The target is ThiS from Actinomycetota, a small sulfur carrier protein of thiamine biosynthesis. Its sequence is: MIEIFLNGSLRRVPELTTIDGLIESIGLQKKGVAIAVNSEVIPRSNWTEKSLLPQDKVELLTIAQGG

The binder is a nanobody with this starting sequence: EVQLQASGGGLVQAGGSLRLSCAASGRTSSIKLMAWFRQAPGKEREFVTAINVGDGRASYTDSVKGRFTISRDNAKNTVYLEMNSLKPEDTAVYYCATRTFAILFGPDDQGGYDYWGQGTQVTVSS

A model of the two together, with the target as the first chain:
Amino acid sequence: MIEIFLNGSLRRVPELTTIDGLIESIGLQKKGVAIAVNSEVIPRSNWTEKSLLPQDKVELLTIAQGG
Amino acid sequence: EVQLQASGGGLVQAGGSLRLSCAASGRTSSIKLMAWFRQAPGKEREFVTAINVGDGRASYTDSVKGRFTISRDNAKNTVYLEMNSLKPEDTAVYYCATRTFAILFGPDDQGGYDYWGQGTQVTVSS
């Protein structure tokens, strides 16, 4: 198990957990959301490939139009 | 469906080296993790190492860290296990396995792997 931060809250996930695996584990719809890891937005095409690392700061961002 | 063929086992003296290969065929584009497990006579199958095929990151059980290296050739859908400084306690049948799902299992959890090879025997003599 490794520890990461999801929107500032500590979460434990297995080693080699991908962004896609994290999203599925929390039951969120993928539509209308973006994921940043350590302040870098990760394209959806990479969610299945990128492993999370200990202490990664993962931000779930909703995509909204206008201000 | 995925088929796995493990090869490269054999008899080697303690301190020696071997390279195992696991070739995947079938629906290989769905593979997310590839792993090696081993089973010594009279023991339960245990985790050795796994690699994330997308980013190449790997996890190793403590007893093999620094001695074993997993790598992947994505073009050939093959993983390799370079085993150095082999010890008699490394003697086992080595099995390769794949995970094609994004479900949260630890790399060491056998239940998180959906396809398994037949295994290859590694024997390390003292």

The site on the target combines helix residues D20, G21, E24, S25, T48 and E49 with loop residues P14 to T18, K50, S51 and L53. Numbering runs sequentially along each chain. All structures here are predicted, and every binding outcome is computed from them rather than measured.

Each step mutates the parent sequence, meaning the best design so far, in its binding loops (CDR1 to CDR3). The starting nanobody has no reliable placement on the target.

Step 1 combines L33->P, D55->E and L104->M, and the predicted effect on binding is negative. The mutations fall one in each CDR, but neither design docks convincingly, so contacts cannot explain the decline.

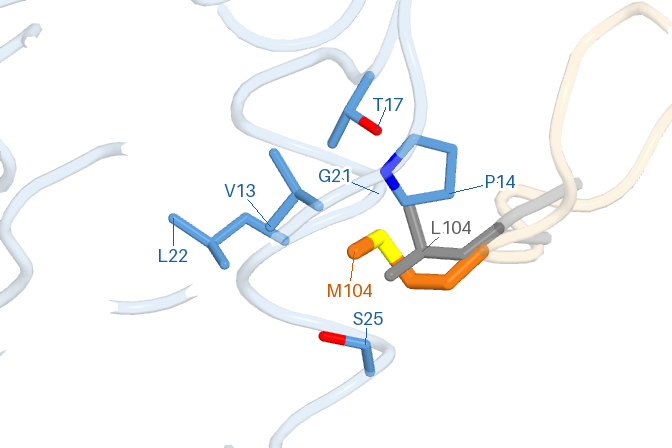
L104->M is shown near target P14, T17 and S25, with the old side chain gray, the new one orange and target residues blue. Here and below, any dashes link polar atoms that lie close in one sampled model; the text goes by what most predictions agree on, which may be fewer bonds.

With L104->S and F105->W introduced in step 2, predicted affinity holds about steady. CDR3 now has identifiable contacts, as S104 rests against target G21 and W105 grazes target P14. They bring no clear advantage, and the starting sequence stays.

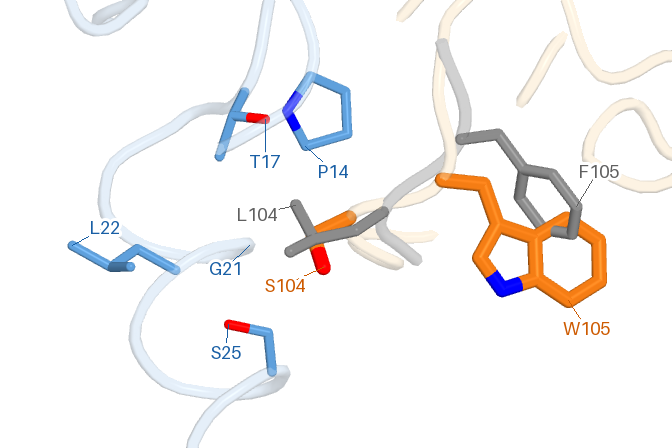
L104->S and F105->W appear with target P14, T17 and G21.

With A50->L in place in CDR2, the step 3 binder is expected to underperform the parent sequence. Leucine adds bulk, but with no dependable complex before or after, the cause is unclear.

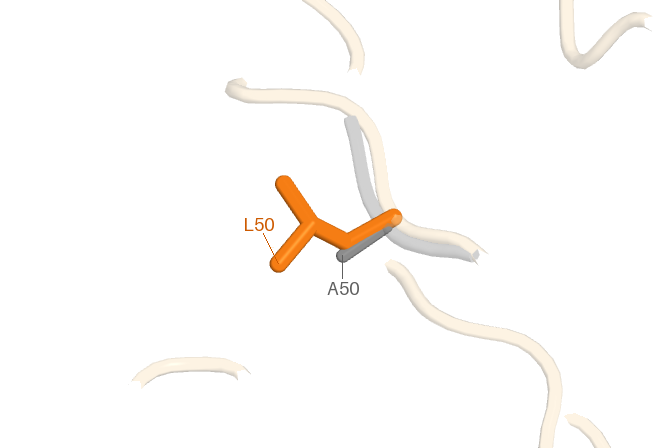
A50->L is shown with the old binder laid onto the new pose and no target residue close enough to draw.

For step 4, which makes R57->V, I103->Y and G106->P, the computed binding outlook is positive. The binder now settles on the target, with V57 of CDR2 against target L16, S51 and L53. A compact hydrophobic side chain plausibly suits those two leucines better than a long, charged arginine. In CDR3, Y103 finds no stable partner, while P106 brushes target P14 and may stiffen the loop. No mutation can be credited alone, and all three carry forward.

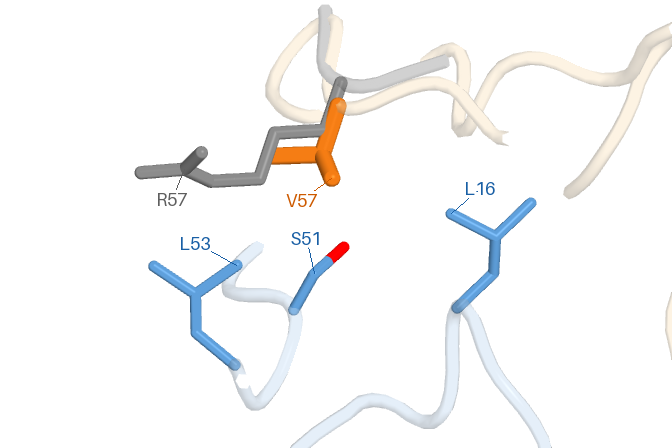
R57->V is shown with target L16, S51 and L53.

When step 5 introduces D55->T and V57->S, predicted affinity falls sharply. In the parent sequence, D55 hydrogen bonds to both the backbone and side chain of target S51. Threonine may not reproduce those bonds, and serine offers the target's leucines little nonpolar surface. The variant has no clear docking position.

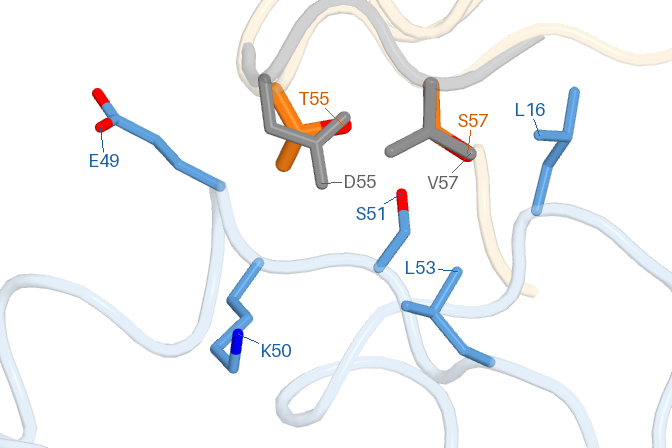
D55->T and V57->S are laid onto the earlier pose beside target L16, S51 and L53.

Carrying V57->Y and L104->R, the step 6 binder is predicted to bind less well than the parent sequence. Its placement becomes uncertain. Tyrosine may be too large for the space valine fills, while arginine puts a charge where L104 lay against target P14, T17 and S25.

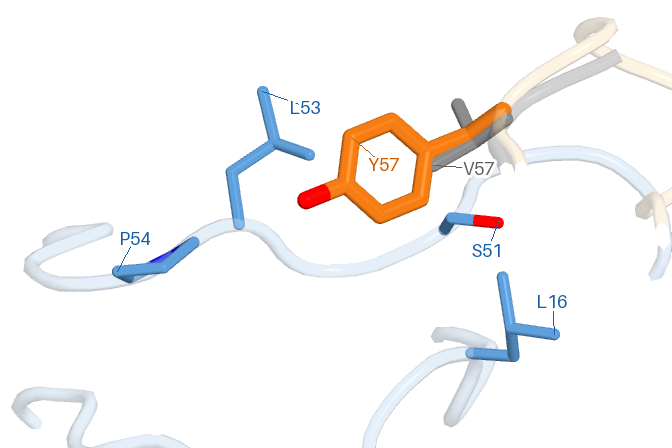
V57->Y appears with target L16, S51 and L53.

Step 7 makes V57->G, L104->G and F105->Y, and the modelled outlook is strongly negative. The glycines remove two side chains that packed against the target and probably loosen both loops, whereas F105 only skimmed target P14. No reliable complex remains.

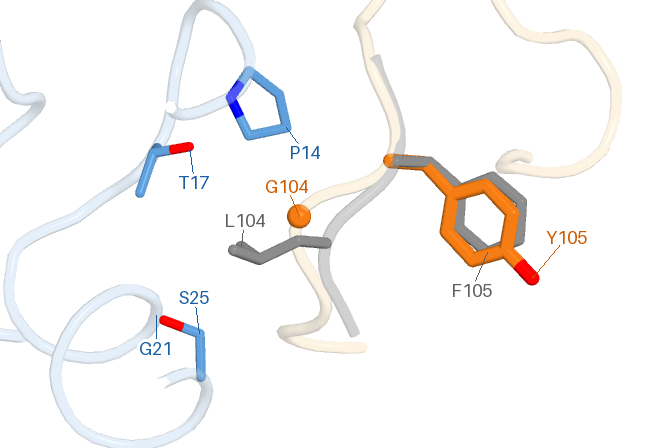
L104->G and F105->Y are laid onto the earlier pose near target P14, T17 and S25.

With A50->V introduced in step 8, computed affinity falls. The binder's A50 only just reaches target L16, and with valine the docking becomes uncertain. Together with the leucine result, this suggests that the position has little spare room.

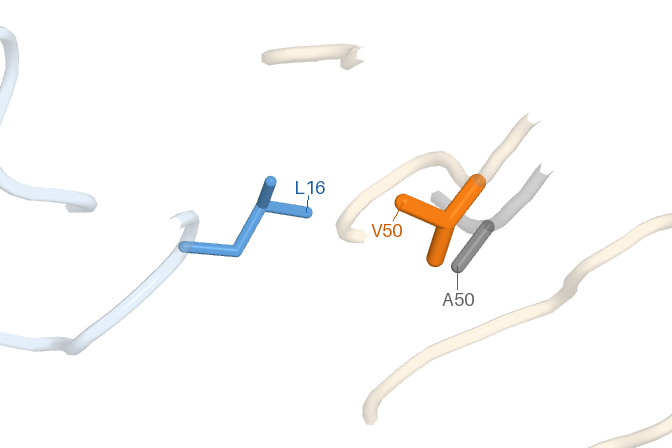
A50->V is shown beside target L16.

With L33->I in place in step 9, the binder is expected to roughly match the parent sequence. Both isomers lean from CDR1 onto target L16, so this hydrophobic contact seems to tolerate either branching pattern. L33 is retained.

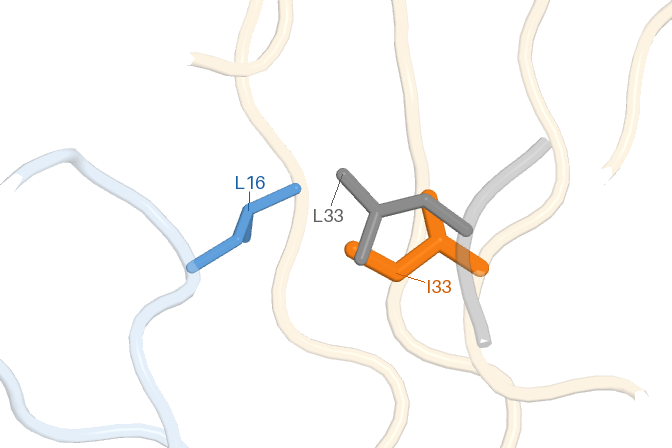
L33->I is shown beside target L16.

Step 10 pairs D55->T with L104->Y, and the binding forecast is strongly negative. The variant cannot be placed with confidence. Threonine again removes the carboxylate that bonds to target S51, and tyrosine may crowd the target surface at P14, T17 and S25. Either could be responsible.

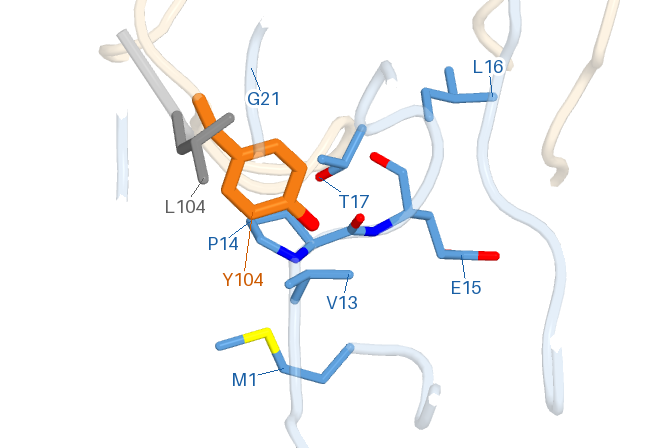
L104->Y is laid onto the earlier pose near target P14, T17 and G21.

When step 11 introduces F105->V, predicted affinity rises. This CDR3 position makes only glancing contact with target P14 before and after, so the contacts do not explain why the smaller side chain is preferred. V105 joins the parent sequence.

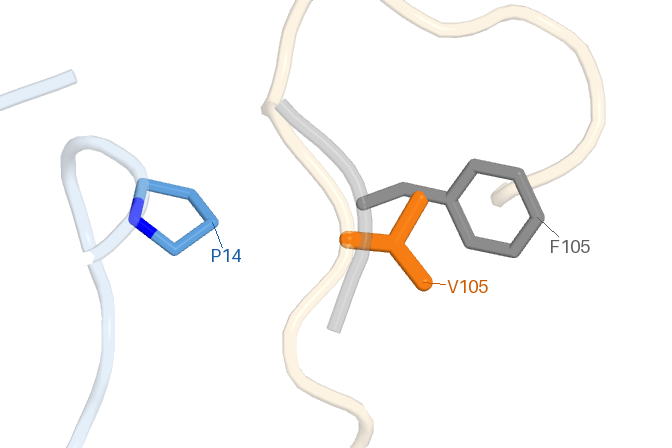
F105->V appears next to target P14.

With G54->H and A102->T in place, the step 12 binder is predicted to outbind the parent sequence. In CDR2, G54 scarcely reached target E49, whereas histidine packs against it. In CDR3, A102 only grazed target D20, G21 and E24, whereas threonine hydrogen bonds to target D20 and rests on target T48. Threonine's hydroxyl and methyl groups seem well matched to these two roles. Either mutation or both may supply the gain, and both are kept.

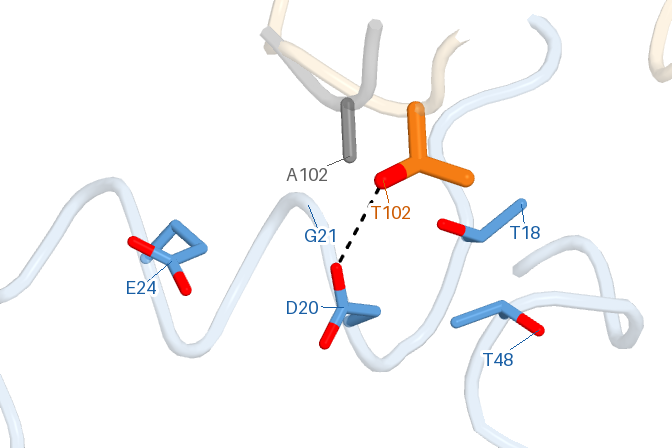
A102->T is shown with target D20, G21, E24 and T48.

For V57->L and P107->N in step 13, the computed outlook is strongly negative. The binder loses its defined placement. Leucine is still hydrophobic but may fit less neatly than valine, and asparagine removes a CDR3 proline ring that lay against target E15 and L16.

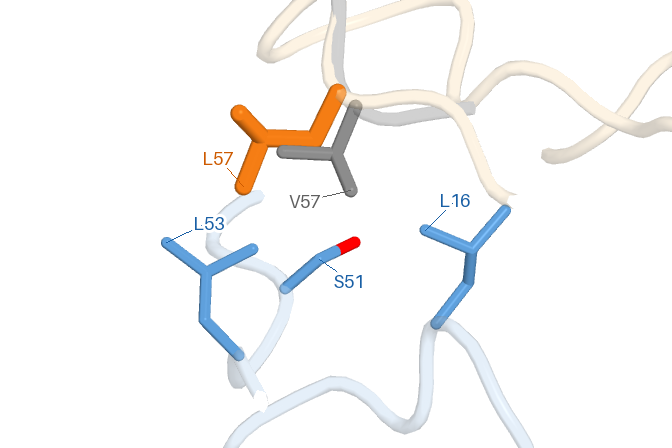
V57->L appears with target L16, S51 and L53.

With the reversions V57->R and P106->G introduced in step 14, predicted affinity drops steeply. R57 still meets target S51 and L53 but misses L16, and G106 only brushes target P14, against which proline had come to pack. The effects spread through CDR3: T102 trades target D20 and T48 for hydrogen bonds and packing with target T18, and L104 loses target P14. V57, P106 or both thus seem to help position other parts of the interface.

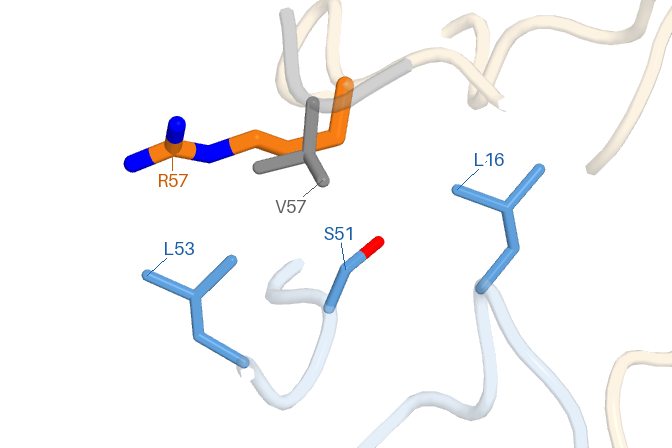
V57->R is shown with target L16, S51 and L53.

With A50->V in place again in step 15, the binder is expected to underperform the current parent sequence. Valine gains packing against target L16, but the binder's S59 no longer packs against target E15 or L16, and its P107 also loses L16. Extra bulk here apparently buys one contact at the expense of others, which would fit the earlier valine and leucine results.

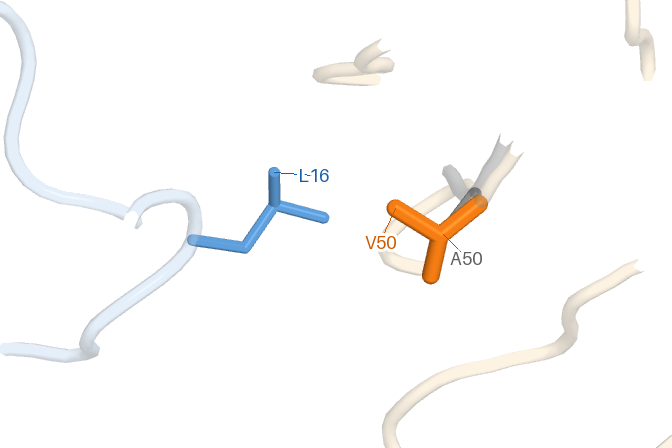
A50->V appears next to target L16.

Step 16 alters CDR2 with N52->H, H54->R and S59->N, and the predicted effect is strongly negative. In the parent sequence, N52 hydrogen bonds to target S51 and the backbone of target E49, H54 lies against that glutamate, and S59 hydrogen bonds to target E15. The variant has no trustworthy pose. Larger side chains may upset this geometry, even though arginine could in principle pair with a glutamate.

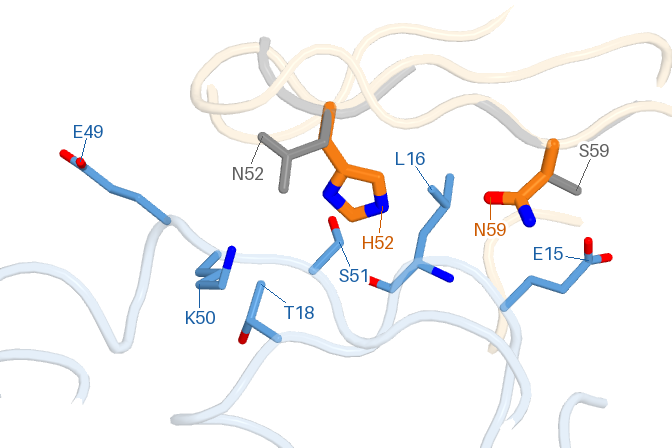
N52->H and S59->N are laid onto the earlier pose near target E15, L16, E49 and S51.

When step 17 introduces K32->R and L104->E, modelled affinity falls sharply. Docking is again uncertain. The CDR1 mutation preserves the charge of a residue that hardly reaches target T48. Glutamate is the likelier cause, though not tested alone, since it puts a carboxylate where leucine covered target P14, T17 and S25.

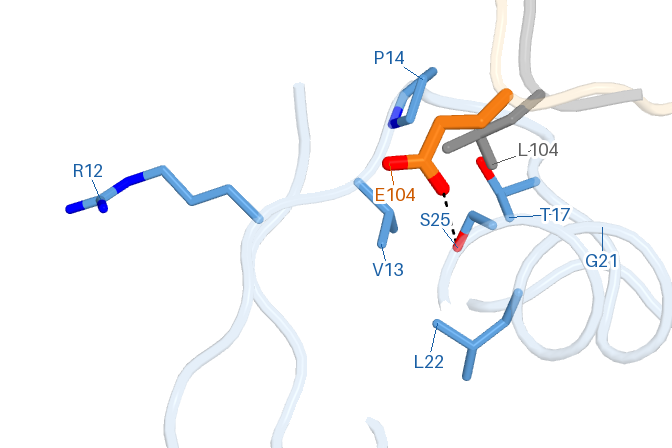
L104->E is shown with target P14, T17, G21 and S25.

With L104->P in place, the step 18 binder is predicted to outbind the parent sequence. Proline keeps the contacts with target P14, T17 and S25 and adds G21, while the binder's T102 gains packing against target D20. The compact nonpolar ring probably sits close to the helix where glycine leaves room, and it may also steady CDR3. The mutation is kept.

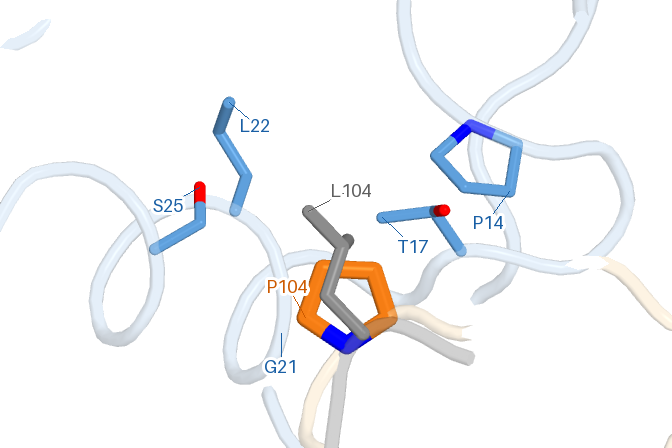
L104->P is shown with target P14, T17, G21 and S25.

The best design therefore carries G54->H, R57->V, A102->T, I103->Y, L104->P, F105->V and G106->P. It has a confidently modelled interface and is predicted to bind far better than the start. Its sequence is: EVQLQASGGGLVQAGGSLRLSCAASGRTSSIKLMAWFRQAPGKEREFVTAINVHDGVASYTDSVKGRFTISRDNAKNTVYLEMNSLKPEDTAVYYCATRTFTYPVPPDDQGGYDYWGQGTQVTVSS

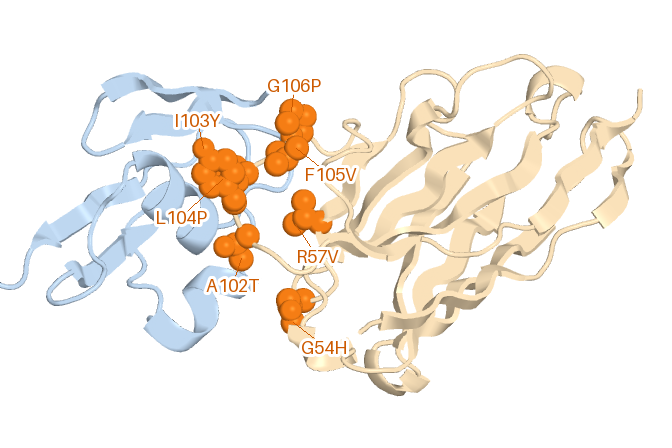
The whole complex shows the target in pale blue, the binder in pale orange and the side chains that differ from the start as orange spheres.

Against this target, the predictions favor compact nonpolar contacts supported by short polar side chains. The binder's L33, V57, S59 and P107 gather around target L16, with valine the preferred residue at 57 and isoleucine tolerated at 33. In CDR2, N52 and D55 hydrogen bond to target S51, S59 bonds to target E15, and H54 covers target E49. In CDR3, T102 offers a hydroxyl to target D20, Y103 lies against target E24, and P104 and P106 meet target P14, with P104 also reaching the helix.

Single mutations give the clearest guidance, favoring proline over leucine at binder position 104, valine over phenylalanine at 105, and alanine over valine or leucine at 50. Less directly, because the mutations came in groups, the predictions argue against charged, aromatic or glycine residues at 57 and 104, against replacing P106 or P107, and against disturbing the hydrogen bonds of CDR2.